The target is a cupin domain-containing protein from Sphaerochaeta, and the sequence shown may be just one domain of it. The binding site lies mostly on beta strands, with a few residues from adjoining loops. The binder is a nanobody, numbered sequentially along its chain instead of by an antibody scheme.

Target sequence: MNKLNYDDTTEITMAPGVSRRVLSHTPELMLVEVTFASGAIVPVHSHPHQQISYIKAGRFSFTNKGESEEAGPGDSLAFASNVEHGVSCLEDGVVLDCFTPAREDFL

Starting nanobody: EVQLVESGGGLVQPGGSLRLSCTASGMISSQYIMGWYRQAPGNQRELAATIISDGFTYYADSVKGRFTISRDKNTVYLQMNSLKPEDTAVYYCHLNMAINSYTSTEYWGQGTQVTVSS

All structures and binding effects here are computational judgments of a predicted interface, not measurements. Each step swaps residues in the working design, the best nanobody so far, and is compared with it.

## Step 1: Three loops

Problem: What follows from Y to R at position 32, I to L at 52 and A to F at 98? Y32 has no steady contact, I52 rests on target S88 and L90, and A98 on target P43.

Solution: The variant is predicted to bind far worse, with no reliable pose. The three swaps cannot be judged separately.

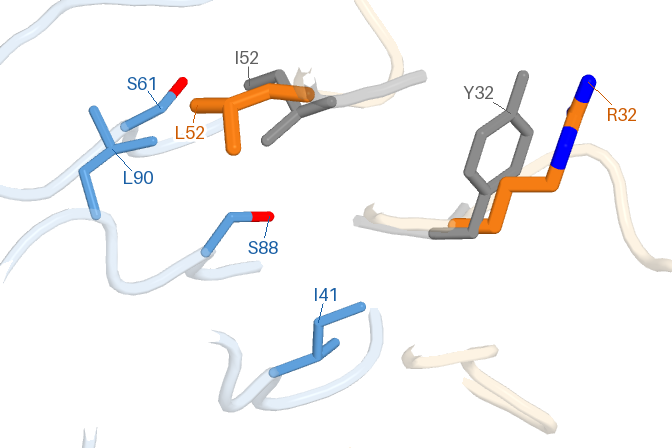
Swaps I to L at 52 and Y to R at 32, overlaid on the earlier pose near target I41, S88 and L90, with old side chains gray, new ones orange and target residues blue. Each close-up shows one of several predicted models, with close polar atoms joined by dashes; only those that persist from model to model count as bonds in the text.

## Step 2: Two aspartates

Problem: Binder I33 lies against target G39 and I41, and binder N96 hydrogen-bonds to the G39 backbone. What do I to D at position 33 and N to D at 96 do?

Solution: They bring a large predicted loss, and docking becomes uncertain. Either could be responsible: one puts charge on a nonpolar patch, and the other removes a hydrogen-bond donor.

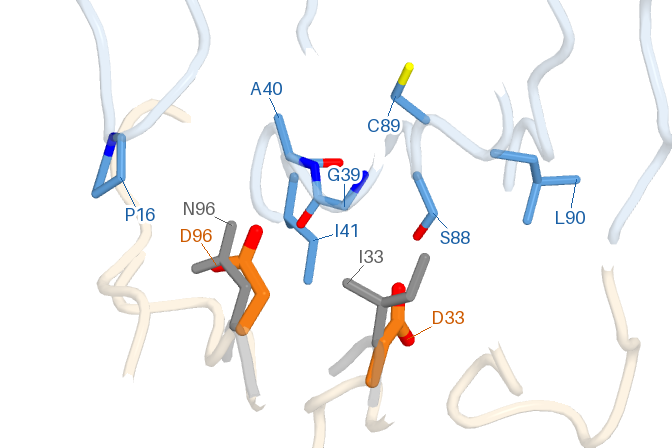
Swaps I to D at 33 and N to D at 96, overlaid on the earlier pose near target G39 and I41.

## Step 3: Positions 31 and 56

Problem: How do Q to R at position 31 and F to L at 56 fare? Q31 hydrogen-bonds to the backbone of target V42 and V44 and leans on P43, while F56 grazes target S61.

Solution: The pair badly underperforms in silico, leaving no dependable pose. Arginine may be unable to copy glutamine's backbone bonds, though the second swap could also contribute.

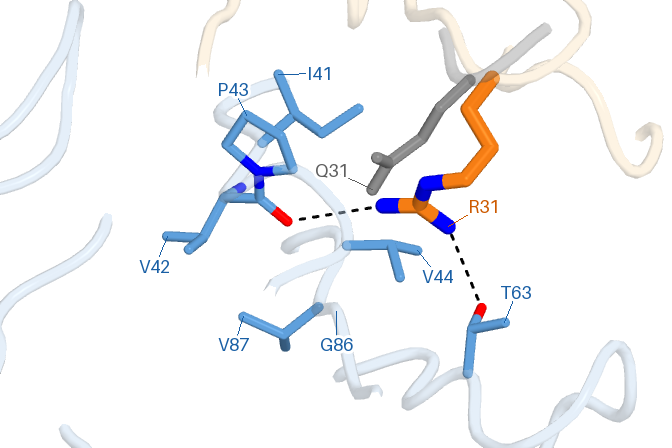
The Q to R swap at 31 near target V42, P43 and V44.

## Step 4: Lysine and isoleucine

Problem: With those same contacts at stake, what about Q to K at position 31 and F to I at 56?

Solution: Binding is predicted to weaken sharply, and placement is again unreliable. Glutamine can both donate and accept hydrogen bonds while lysine only donates, which may be part of the reason.

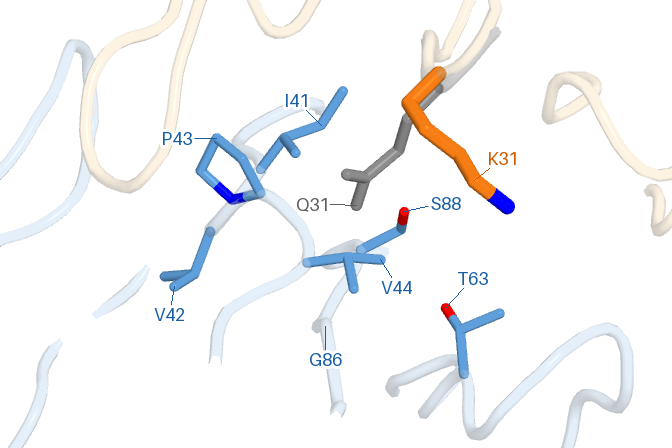
The Q to K swap at 31 near target V42, P43 and V44.

## Step 5: Aliphatic swaps

Problem: What comes of Q to L at position 31, I to A at 33 and I to L at 52? The old residues meet target V42 to V44, G39 and I41, and S88 and L90, respectively.

Solution: The set is predicted to destabilize the complex severely, and no trustworthy pose emerges. Leucine's side chain cannot hydrogen-bond at 31 and alanine covers less surface at 33, both plausible costs.

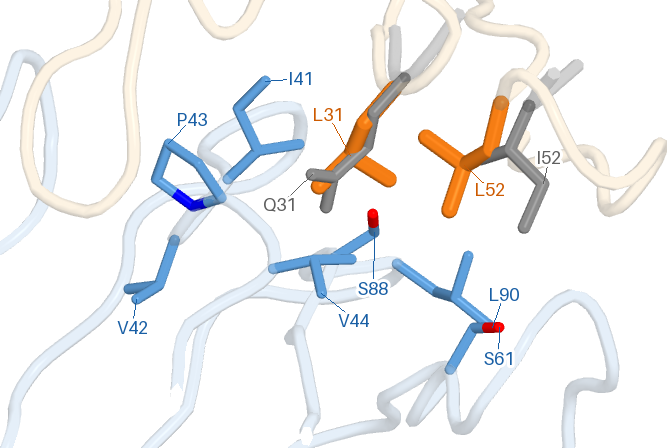
Swaps Q to L at 31 and I to L at 52 near target V42, V44, S88 and L90.

## Step 6: Tryptophan at 104

Problem: Binder S104, in CDR3, sits against target I41. What is the effect of S to W at position 104?

Solution: This single swap causes a large predicted loss, with no convincing docked arrangement. The space beside target I41 is probably too tight for the double ring.

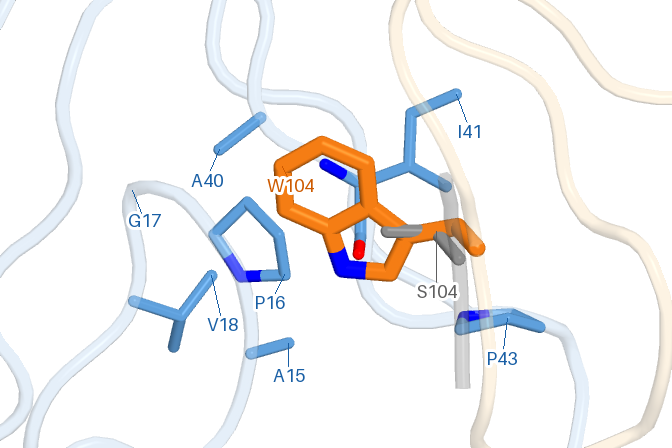
The S to W swap at 104 near target P16, I41 and P43.

## Step 7: Along CDR3

Problem: How does the design respond to M to W at position 97, N to V at 100 and S to I at 104? M97 brushes target I41, N100 brushes target P43, and S104 rests on I41.

Solution: It is predicted to bind much worse and has no settled pose. Extra hydrophobic bulk may crowd the loop, but no one swap can be blamed.

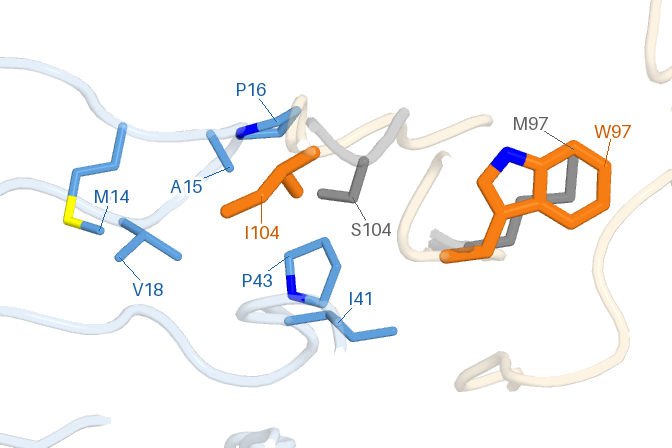
Swaps S to I at 104 and M to W at 97, overlaid on the earlier pose near target I41 and P43.

## Step 8: Aspartate at 32

Problem: Binder Y32 makes no lasting contact with the target. What does Y to D at position 32 do?

Solution: It is predicted to weaken binding greatly, and the pose becomes doubtful. Contacts do not explain this. Perhaps the ring shapes CDR1, supporting its neighbors Q31 and I33.

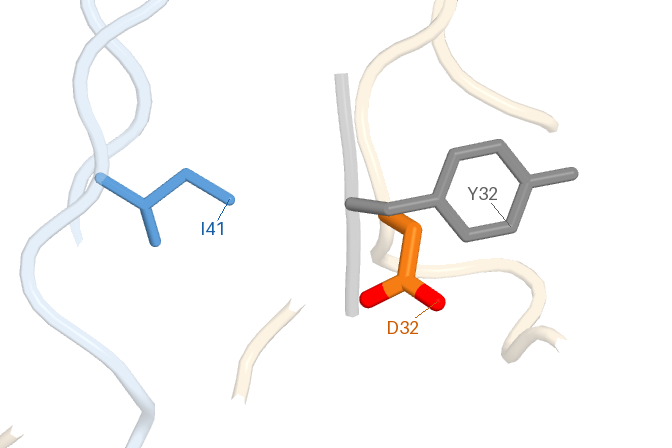
The Y to D swap at 32 near target I41.

## Step 9: Positions 58, 97 and 104

Problem: What happens with Y to G at position 58, M to Q at 97 and S to T at 104? Y58 lies on target R59, L90 and E91, hydrogen-bonding to E91. M97 grazes target I41, and S104 rests on it.

Solution: The trio gives a predicted gain and becomes the working design. Binder T104 reaches both target I41 and P43, while G58 and Q97 make only glancing contact. Binder F56 gains target E69, T57 bonds through its backbone to target R59, and N96 meets target I41, though E106 leaves target P16. Threonine's extra methyl may fill a small gap, but the credit is shared.

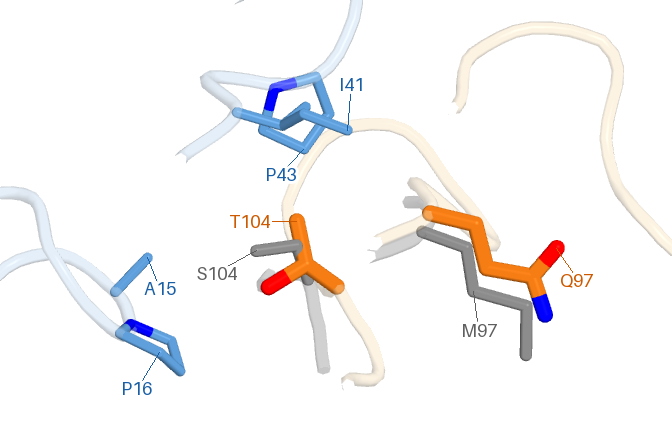
Swaps S to T at 104 and M to Q at 97 near target I41 and P43.

## Step 10: Positions 54 and 100

Problem: Binder D54 now hydrogen-bonds to target S61 and S68, and binder N100 skims target P43. How do D to H at position 54 and N to V at 100 perform?

Solution: A large predicted loss follows, without a credible pose. Histidine may fit the serines poorly, but V100 also appeared in step 7 and could be the cause.

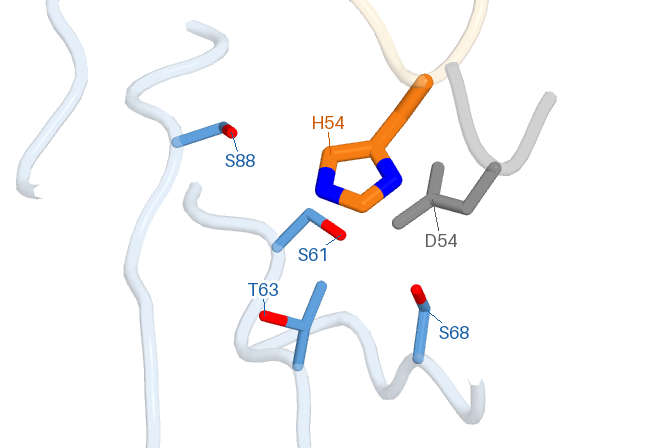
The D to H swap at 54 near target S61 and S68.

## Step 11: Asparagine and isoleucine

Problem: What results from Q to N at position 31 and F to I at 56? Q31 bonds to the target V42 and V44 backbone and touches I41 and P43. F56 now spreads over target S61, S68, E69, E70 and L90.

Solution: The variant underperforms in silico. Binder N31 loses the backbone bonds, I56 keeps only target E70, and binder I52 and D54 shed contacts too. The shorter amide probably cannot reach, and isoleucine covers less than a ring.

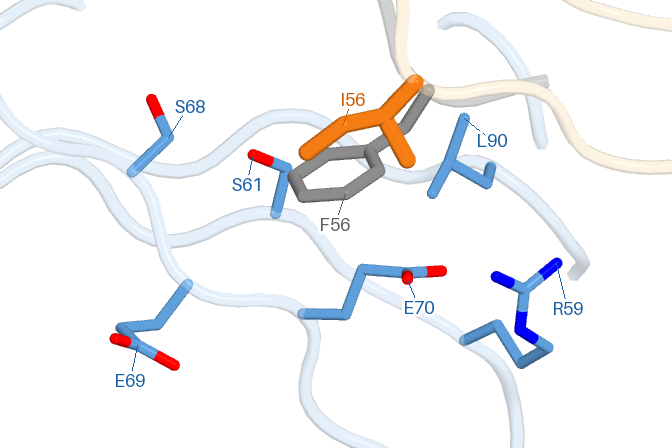
The F to I swap at 56 near target S61, S68, E70 and L90.

## Step 12: Lysine at 59

Problem: Binder Y59 only just reaches target E91. What does Y to K at position 59 change?

Solution: It is predicted to strengthen binding and is carried forward. K59 hydrogen-bonds through its backbone to target E91, although binder I52 loses target S88 and D54 loses its bond to target S61. Positive charge near the glutamate may help, but no salt bridge is modelled.

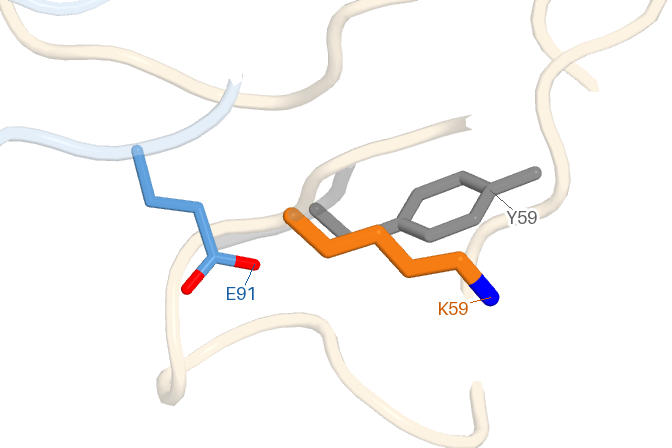
The Y to K swap at 59 near target E91.

## Step 13: Within CDR2

Problem: Binder I52 now rests on target L90 alone, and G58 skims target R59, L90 and E91. What about I to L at position 52 with G to Y at 58?

Solution: The pair outperforms in silico and becomes the working design. L52 covers target S88 and L90, and Y58 regains its packing and its bond to target E91. These apparently outweigh lost contacts from binder Q31 to target I41 and from binder I33 and T50 to target L90. Leucine is evidently tolerated here, suggesting that its companions drove the losses in steps 1 and 5.

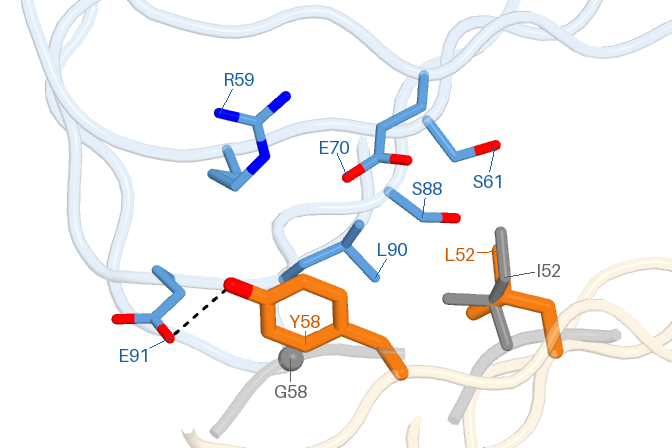
Swaps G to Y at 58 and I to L at 52 near target R59, S88, L90 and E91.

## Step 14: Tyrosine at 52

Problem: How does L to Y at position 52 fare, where leucine lies against target S88 and L90?

Solution: The complex is predicted to be strongly destabilized, with no reliable pose. A spot that accepts isoleucine or leucine probably lacks room for a long, rigid ring.

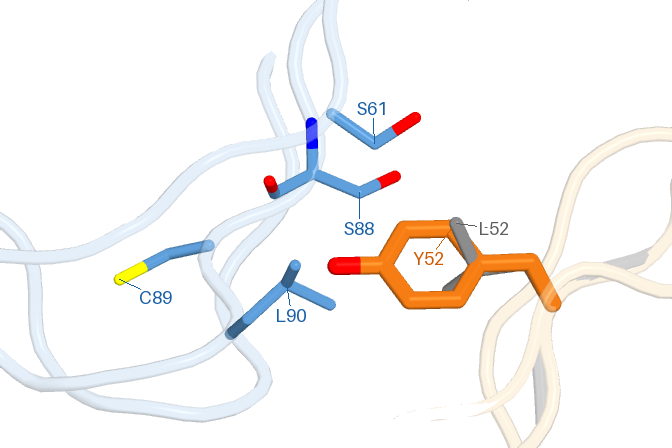
The L to Y swap at 52, overlaid on the earlier pose near target S88 and L90.

## Step 15: Phenylalanine at 104

Problem: Binder T104 touches target I41 and P43. What follows from T to F at position 104?

Solution: The variant is predicted to bind far worse. F104 meets target A15 and I41 but leaves P43, and binder S101 loses its bond to the target V44 backbone. As with tryptophan, bulk seems to displace CDR3.

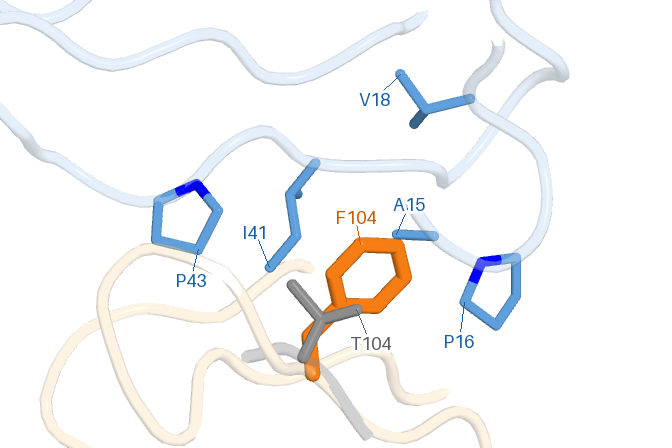
The T to F swap at 104 near target A15, I41 and P43.

## Step 16: Positions 31 and 52

Problem: What do Q to Y at position 31 and L to I at 52 do? Q31 holds the target V42 and V44 backbone, and L52 spans target S88 and L90.

Solution: Together they give a predicted loss. Y31 lies on target P43 and V44 and bonds to S88 and the V87 backbone, while I52 keeps only target S88. The new bonds apparently cannot offset losing the original pair and the L90 contact.

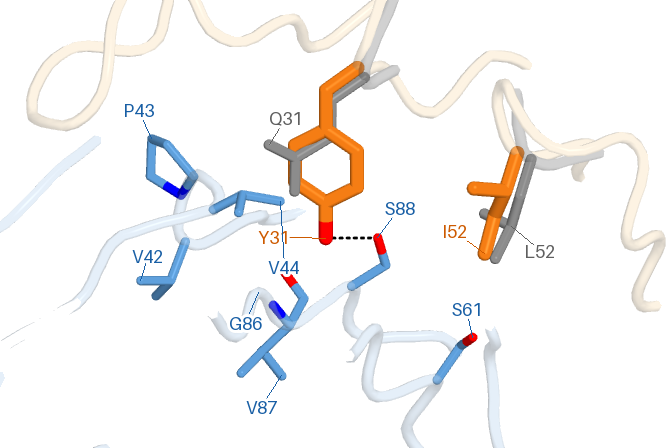
Swaps Q to Y at 31 and L to I at 52 near target V44, V87 and S88.

## Step 17: The middle of CDR3

Problem: What about A to F at position 98, S to M at 101 and Y to F at 102? A98 rests on target P43, S101 bonds to the target V44 backbone, and Y102 grazes P43.

Solution: Binding is predicted to weaken greatly. F98 still meets target P43, but M101 loses the bond and F102 has no steady contact. Binder F56 and Y58 gain contacts, while Q31, N96 and T104 each lose one. Added bulk and the missing serine hydroxyl may unsettle the loop.

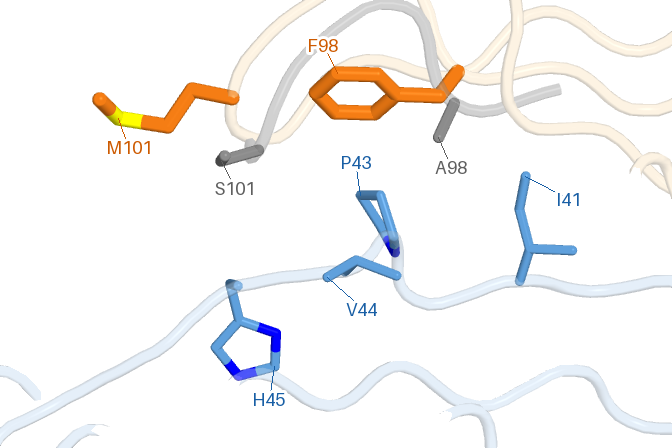
Swaps A to F at 98 and S to M at 101 near target P43 and V44.

## Step 18: Arginine at 102

Problem: Binder Y102 only brushes target P43. What is the effect of Y to R at position 102?

Solution: The variant falls far behind in silico and cannot be placed with confidence. So light a contact does not explain this, and the tyrosine may instead support CDR3's shape.

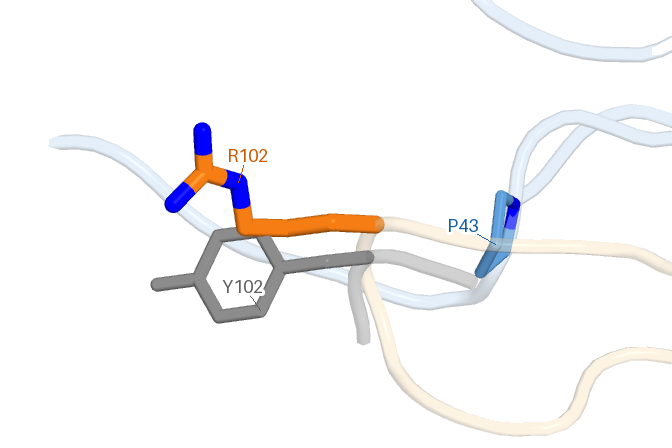
The Y to R swap at 102, overlaid on the earlier pose near target P43.

## Step 19: Glutamate at 97

Problem: Binder Q97 grazes target I41. What does Q to E at position 97 do?

Solution: Predicted binding is essentially unchanged, so Q97 stays. E97 touches target I41 just as lightly, suggesting that its charge remains at the edge of the interface.

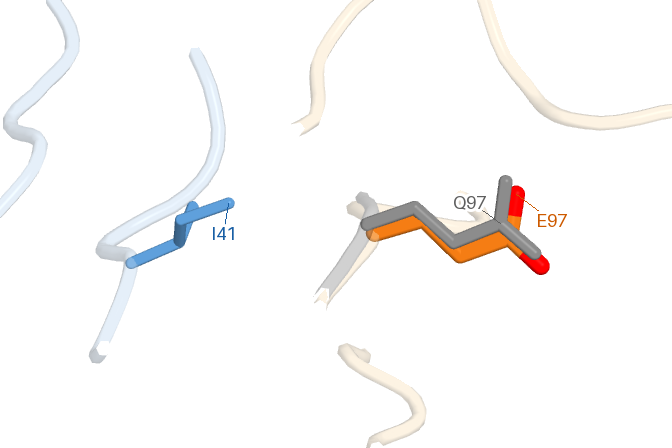
The Q to E swap at 97 near target I41.

## What the target wants

The best design comes from step 13. It has a confidently modelled interface and is predicted to bind far better than the start, differing by I to L at position 52, Y to K at 59, M to Q at 97 and S to T at 104.

Final nanobody: EVQLVESGGGLVQPGGSLRLSCTASGMISSQYIMGWYRQAPGNQRELAATILSDGFTYKADSVKGRFTISRDKNTVYLQMNSLKPEDTAVYYCHLNQAINSYTTTEYWGQGTQVTVSS

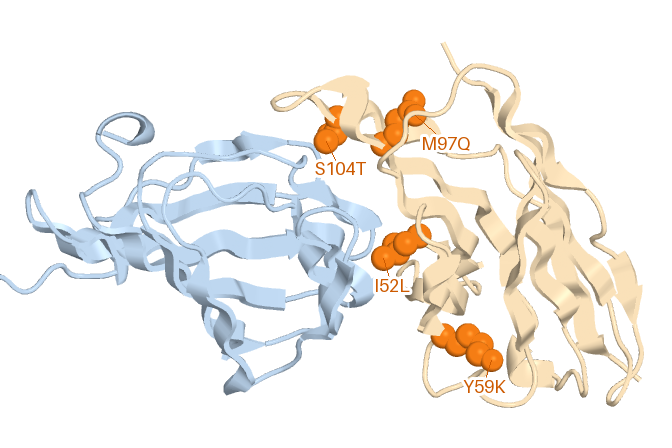
The final complex, with the target pale blue, the binder pale orange and the side chains that differ from the start as orange spheres.

The predictions favor hydrogen bonds to the target's exposed backbone from S38 to V44, supplied by binder Q31, Y37, N96 and S101. Every variant replacing Q31 does worse, though each also carries other swaps. Around target I41 and P43, they favor compact binder side chains: I33, A98 and T104.

On the neighboring strands, they favor an aliphatic residue at binder position 52 against target S88 and L90, aspartate at 54 for target S68, rings at 56 and 58 over target L90, and lysine at 59 near target E91. Position 97 accepts either glutamine or glutamate.

The predictions argue against aromatic bulk at binder positions 52 and 104, and against the charged replacements tried for Y32 and Y102, even though those tyrosines hardly touch the target.